Substitutions in a nanobody against the ABC transporter ATP-binding protein YxlF

Target, bacterial YxlF: MSIKVDNLTKAYGSQLAVDGISFSLLPGEIVGFLGPNGAGKSTTMKILTGYLTPTSGSARVADFDVMSQSLSARRAIGYLPEHNPLYLDMYVKEFLLFSGKLYGIKGDKLKARVDEMVSLCGLEVEKKKKIGQLSKGYRQRVGLAQSFLHDPSVLILDEPTTGLDPNQIQEIRELIRTAGNNKTVLFSTHIMQEVEALCDRVIIINKGKVVNDSTLDNLRQTGHTLEETFRELTR

Starting nanobody: QVQLVESGGGLVQAGDSLRLSCAASGRTSDIKAMGWFRQAPGKERERVASIFLSDGSTDYADSVKGRFTISRDNAKRTLYLQMNTLKPEDTAVYYCAALGLHFLEYWGQGTQVTVSS

The site is mostly helical. Target Tyr87, Phe95, Phe98, Leu102 and Tyr103 form a hydrophobic surface, bordered by charged residues including Arg74, Arg75, Glu94 and Lys101. The starting nanobody covers it with CDR3 residues Leu99, Leu101, His102 and Phe103 and CDR2 residue Phe52, while its Asp30 and Arg47 form salt bridges. Numbering is sequential along each chain, with no antibody scheme applied.

All structures and effects on binding here come from computation, not experiment. Each mutant is built on and compared with the current lead, initially the starting nanobody.

The CDR2 substitution p.Ser57Arg is predicted to be detrimental to binding. Binder Ser57 hydrogen-bonds to target Lys101. The mutant cannot be placed reliably on the target, so its contacts are unknown, but a long cation may be a poor neighbour for that lysine.

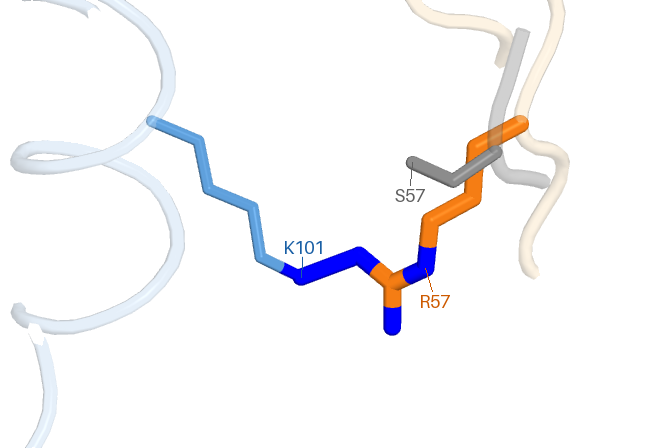
Binder p.Ser57Arg beside target Lys101, with the old side chain gray, the new one orange and target residues blue. Throughout, dashed lines are the polar contacts of just the one model drawn; some don't hold up in repeat predictions, and the text doesn't count them.

Carrying p.Ala33Thr in CDR1, the nanobody is expected to bind more weakly than the current lead. Binder Ala33 only grazes target Leu102, and the threonine mutant yields no trustworthy model of the complex. There may be too little room for a branched side chain.

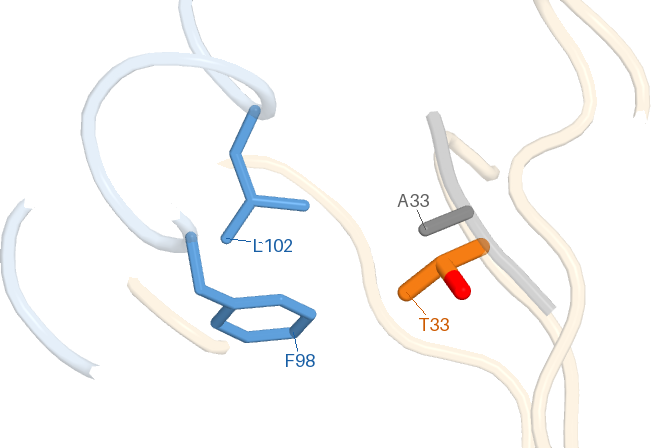
Binder p.Ala33Thr with target Phe98 and Leu102.

Introduced into CDR3, p.Glu105Ser is a large predicted improvement for binding. Binder Glu105 hydrogen-bonds to target Tyr87, whereas serine makes no lasting contact. Elsewhere, binder Asp59 gains a salt bridge to target Lys101, binder Phe103 exchanges target Phe98 for Pro81, and binder His102 leaves target Thr49. The local contacts do not explain the gain, though removing a charge beside a hydrophobic surface may let the loop settle better. This mutant becomes the current lead.

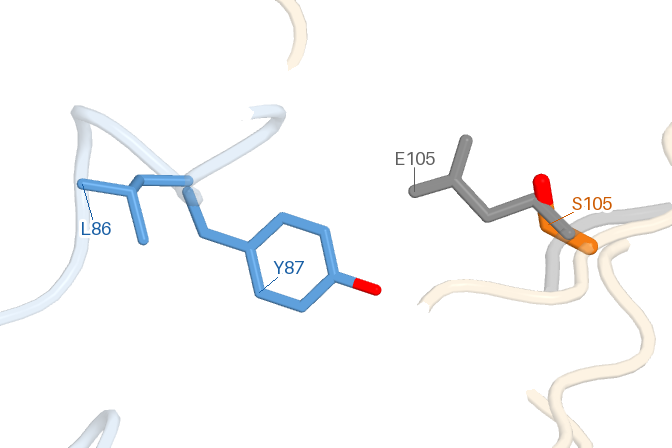
Binder p.Glu105Ser with target Leu86 and Tyr87.

In the model, p.Leu101Arg in CDR3 seems to hurt binding badly. Binder Leu101 lies against target Arg74, Leu102 and Tyr103. Arginine keeps only the Tyr103 packing and brings its charge close to target Arg75. Lost hydrophobic contact and repulsion probably both contribute.

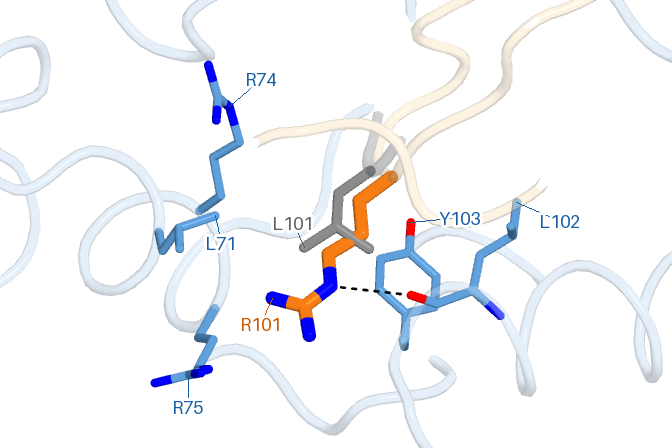
Binder p.Leu101Arg with target Leu71, Arg74, Arg75, Leu102 and Tyr103.

Grafting p.His102Tyr onto the current lead greatly loosens its predicted grip. Binder His102 nestles among target Arg74, Ile77 and Tyr79, hydrogen-bonding to the backbone of Arg74 and Ile77, while its own backbone bonds to target Tyr51. Tyrosine retains the packing and the Arg74 bond but loses the bonds to Ile77 and Tyr51. The longer side chain may fit this pocket only by displacing the loop.

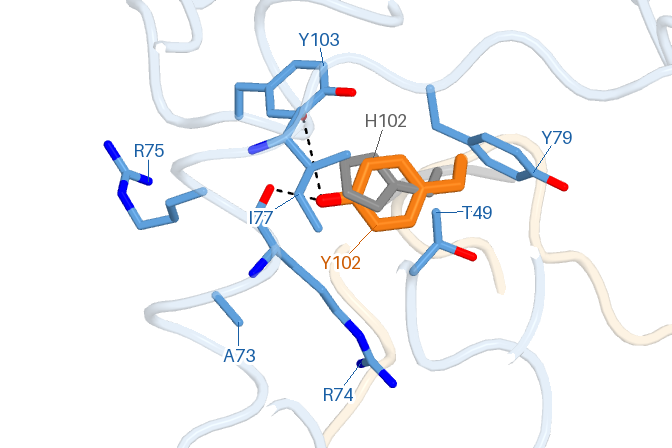
Binder p.His102Tyr with target residues including Arg74, Ile77 and Tyr79.

The combination p.Asp30Ile/p.Ala33Met/p.Leu101Phe, spanning CDR1 and CDR3, is computed to be highly detrimental to binding. In the current lead, binder Asp30 hydrogen-bonds to target Ser70, binder Ala33 brushes target Leu102, and binder Leu101 rests on target Arg74, Leu102 and Tyr103. The mutant has no dependable bound arrangement. Added bulk or the lost polar group could be responsible, and no single substitution can be blamed.

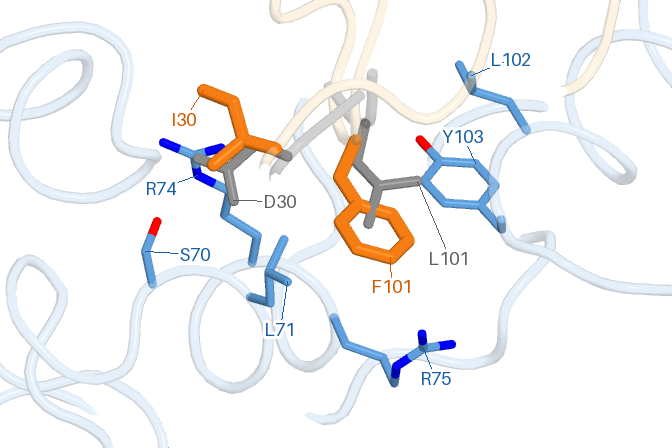
Binder p.Asp30Ile/p.Leu101Phe with target residues including Ser70, Arg74, Leu102 and Tyr103.

With p.Ser50Gly/p.Asp59Ser/p.Leu99Phe, the nanobody is expected to be a far weaker binder than the current lead. In CDR2, Gly50 gives up a faint contact with target Phe98, and Ser59 loses the salt bridge to target Lys101. In CDR3, Phe99 keeps leucine's contact with target Phe98 and adds Tyr87. Among other shifts, binder Lys32 leaves target Leu102 and binder Arg27 approaches the like-charged target Arg74, although some new hydrogen bonds form. The missing salt bridge is a plausible cost, but this mutant does not separate the three effects.

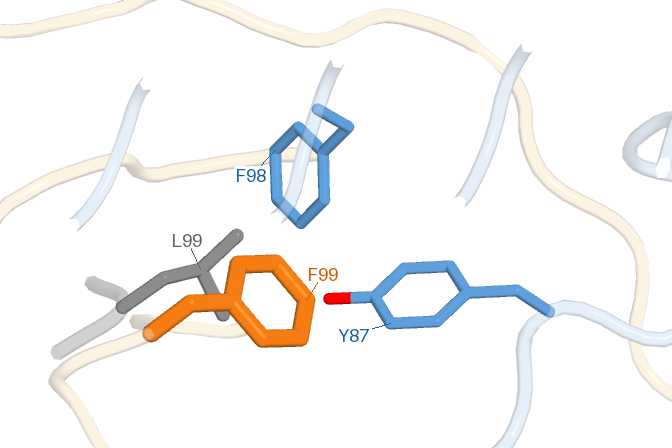
Binder p.Leu99Phe with target Tyr87 and Phe98.

Introduced together, p.Ile31Asp/p.His102Leu/p.Phe103Leu are a predicted improvement for binding. CDR1 position 31 has no persistent target contact before or after. Binder Leu102 cannot make histidine's side-chain hydrogen bonds, but it packs against target Thr49, Arg74, Ile77 and Tyr79, and its backbone bonds to target Tyr51 and Tyr103. Binder Leu103 keeps target Pro85, Phe95 and Gln146, losing Pro81 and a backbone bond to Tyr51. Binder Asp55 also gains a salt bridge to target Lys106. The leucines may fit the site more easily than the rings, though the credit belongs to the set. All three are carried forward in the current lead.

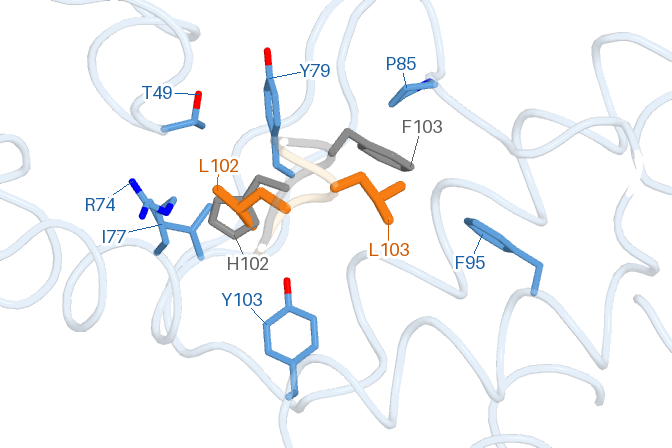
Binder p.His102Leu/p.Phe103Leu with target Thr49, Arg74, Ile77, Tyr79, Pro85, Phe95 and Tyr103.

As modelled, p.Leu102Ser seems to hurt binding. Serine preserves the backbone hydrogen bonds to target Tyr51 and Tyr103 and still touches Tyr79, but it no longer reaches Thr49, Arg74 or Ile77. This suggests that filling the pocket matters in addition to anchoring the backbone.

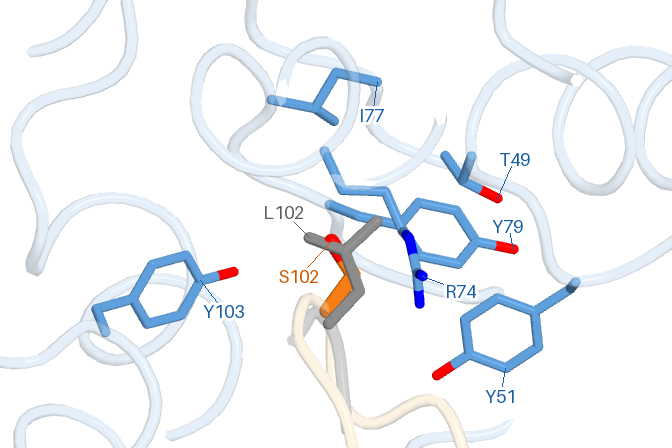
Binder p.Leu102Ser with target Thr49, Tyr51, Arg74, Ile77, Tyr79 and Tyr103.

Grafting p.Lys32Arg into CDR1 leaves the predicted grip about the same. Either side chain lies against target Leu102 with its positive charge near target Arg75, and arginine loses a contact with target Leu71. The similar chemistry probably accounts for the similar result. The current lead keeps Lys32.

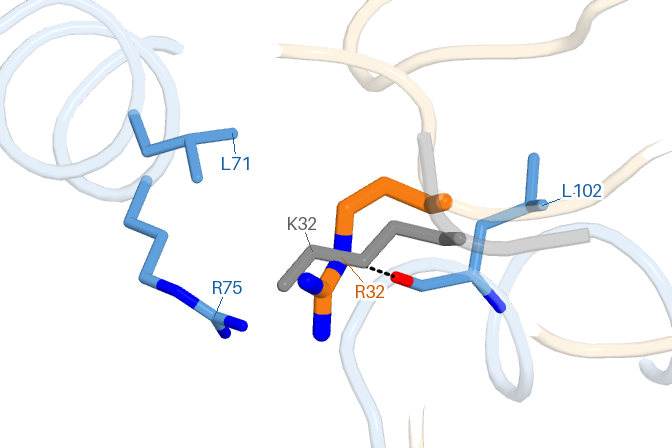
Binder p.Lys32Arg with target Leu71, Arg75 and Leu102.

On its own, p.Leu99Phe is predicted to be beneficial for binding. Binder Leu99 contacts target Phe98, while phenylalanine spans both Phe98 and Tyr87, a reach that appears to suit this aromatic patch. The earlier setback involving this substitution therefore probably reflects its companions or the different background. This mutant becomes the current lead.

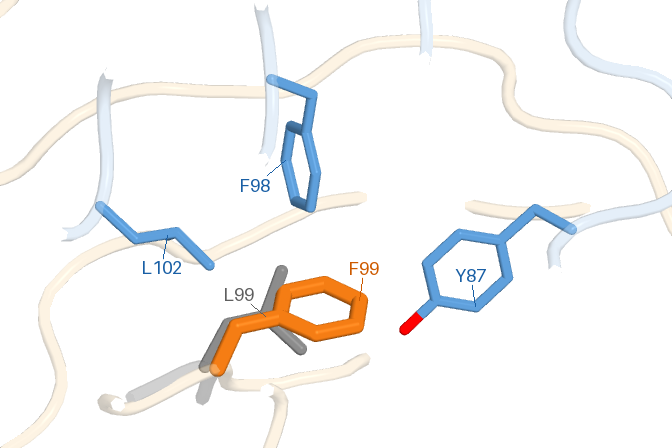
Binder p.Leu99Phe with target Tyr87, Phe98 and Leu102.

Carrying p.Phe99Tyr/p.Leu101Tyr/p.Leu104Ile in CDR3, the nanobody is expected to bind more weakly than the current lead. Binder Tyr99 holds target Phe98 but loses Tyr87. Binder Tyr101 meets the same target residues as leucine (Leu71, Arg74, Arg75 and Tyr103), and binder Ile104 keeps target Tyr51 while adding Arg74. The lost aromatic contact or the cost of accommodating hydroxyl groups may matter, but the individual effects are unresolved.

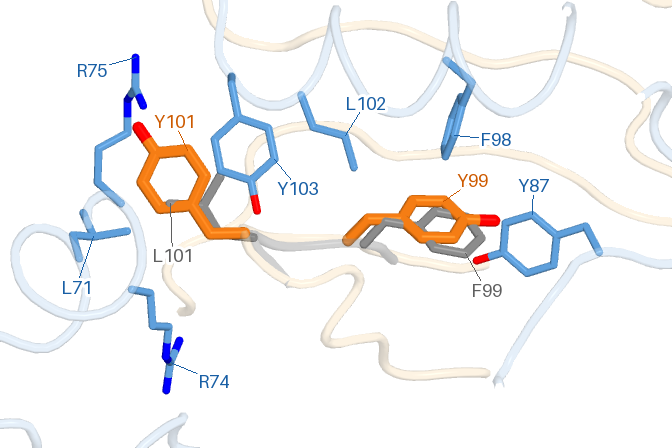
Binder p.Phe99Tyr/p.Leu101Tyr with target residues including Arg74, Arg75, Tyr87, Phe98 and Tyr103.

Introduced into the current lead, p.Leu103Trp is a predicted setback for binding. Binder Leu103 sits against target Phe95 and Gln146. Tryptophan keeps both, extends to target Pro85, Tyr87, Phe98 and Ser99, and hydrogen-bonds to Gln146. These richer contacts do not explain the result; the large ring may crowd the pocket.

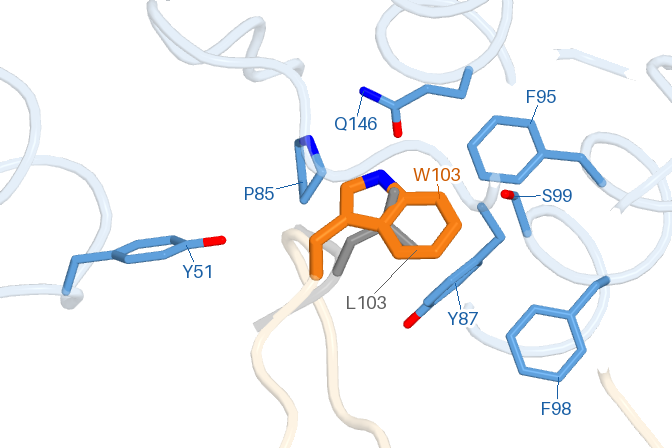
Binder p.Leu103Trp with target residues including Pro85, Tyr87, Phe95, Phe98, Ser99 and Gln146.

By computation, p.Phe52Met in CDR2 seems to hurt binding. Both side chains touch target Phe98, Lys101 and Leu102. In the mutant, binder Ala33 and Trp107 pick up target Phe98 and Tyr87 respectively, but binder Asp59 loses its salt bridge to target Lys101. A rigid ring may pack better than flexible methionine and help hold that lysine in place.

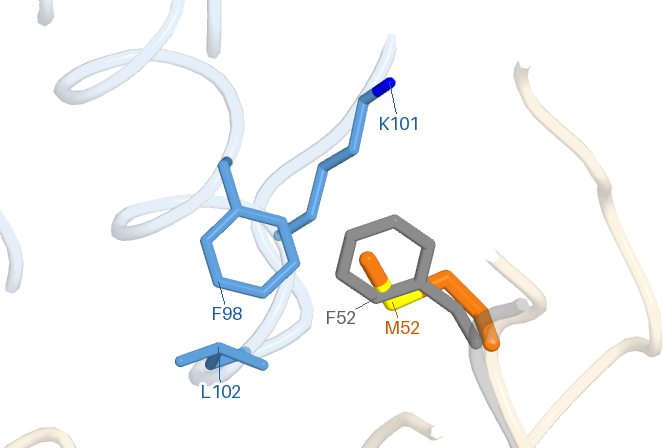
Binder p.Phe52Met with target Phe98, Lys101 and Leu102.

Grafting p.Asp30Trp into CDR1 loosens the modelled grip. Binder Asp30 hydrogen-bonds to target Ser70, touches Leu71 and forms a salt bridge with Arg74. Tryptophan replaces these with packing against target Gly50 and Arg74, apparently a poor exchange at this positively charged edge.

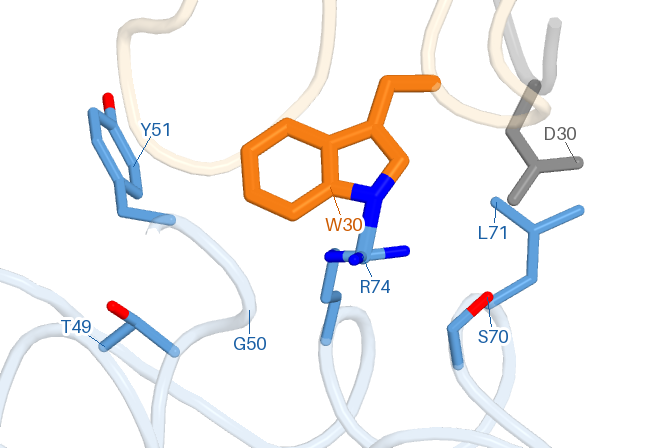
Binder p.Asp30Trp with target residues including Gly50, Ser70, Leu71 and Arg74.

The combination p.Ser54Leu/p.Leu101Arg/p.Leu102Val is predicted to be highly detrimental to binding. In the current lead, CDR2 Ser54 just reaches target Lys106, while binder Leu101 and Leu102 pack around target Arg74 and its neighbours. The mutant's placement is too uncertain to read contacts from. Arginine at binder position 101 is a likely contributor, given its earlier effect alone, but the other substitutions are not isolated.

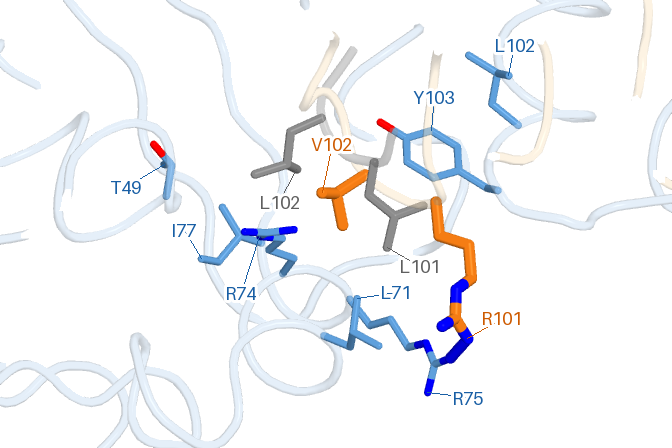
Binder p.Leu101Arg/p.Leu102Val with target residues including Thr49, Arg74, Arg75, Ile77 and Tyr103.

The best design overall carries p.Ile31Asp/p.Leu99Phe/p.His102Leu/p.Phe103Leu/p.Glu105Ser. Its interface is modelled with confidence, and it is predicted to bind far better than the starting nanobody.

Final sequence: QVQLVESGGGLVQAGDSLRLSCAASGRTSDDKAMGWFRQAPGKERERVASIFLSDGSTDYADSVKGRFTISRDNAKRTLYLQMNTLKPEDTAVYYCAAFGLLLLSYWGQGTQVTVSS

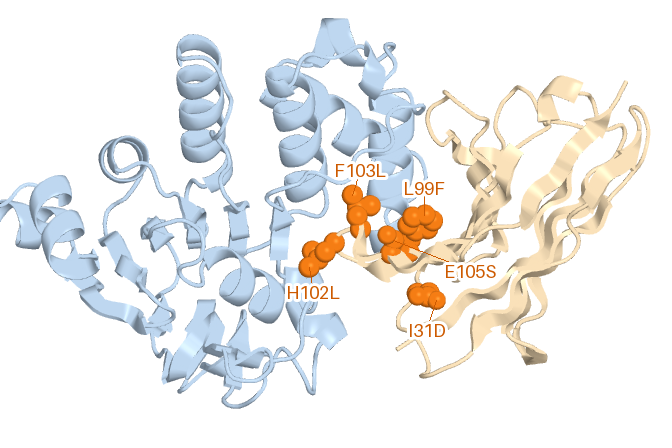
The final complex, with the target pale blue, the binder pale orange and side chains that differ from the start as orange spheres.

Against this target, the predictions favor a hydrophobic CDR3 with carefully sized side chains. Binder position 99 does best with phenylalanine across target Tyr87 and Phe98. A run of binder leucines follows: 101 against target Leu71, Arg74, Arg75 and Tyr103; 102 in the pocket of target Thr49, Arg74, Ile77 and Tyr79; 103 against target Phe95 and Gln146; and 104 on target Tyr51. At binder position 105, serine is strongly preferred to glutamate.

Around this core, the predictions favor an aromatic ring at binder position 52 and charges that complement the target's rim. Binder Asp30, Asp55 and Asp59 pair with target Arg74, Lys106 and Lys101 respectively, and binder Arg47 with target Glu94, although only Asp30 is probed alone. Binder position 32 accepts lysine or arginine. The changes predicted to be worth avoiding in the binder are arginine at 57 or 101, threonine at 33, methionine at 52, serine or tyrosine at 102, and tryptophan at 30 or 103, even where a larger side chain touches more of the target.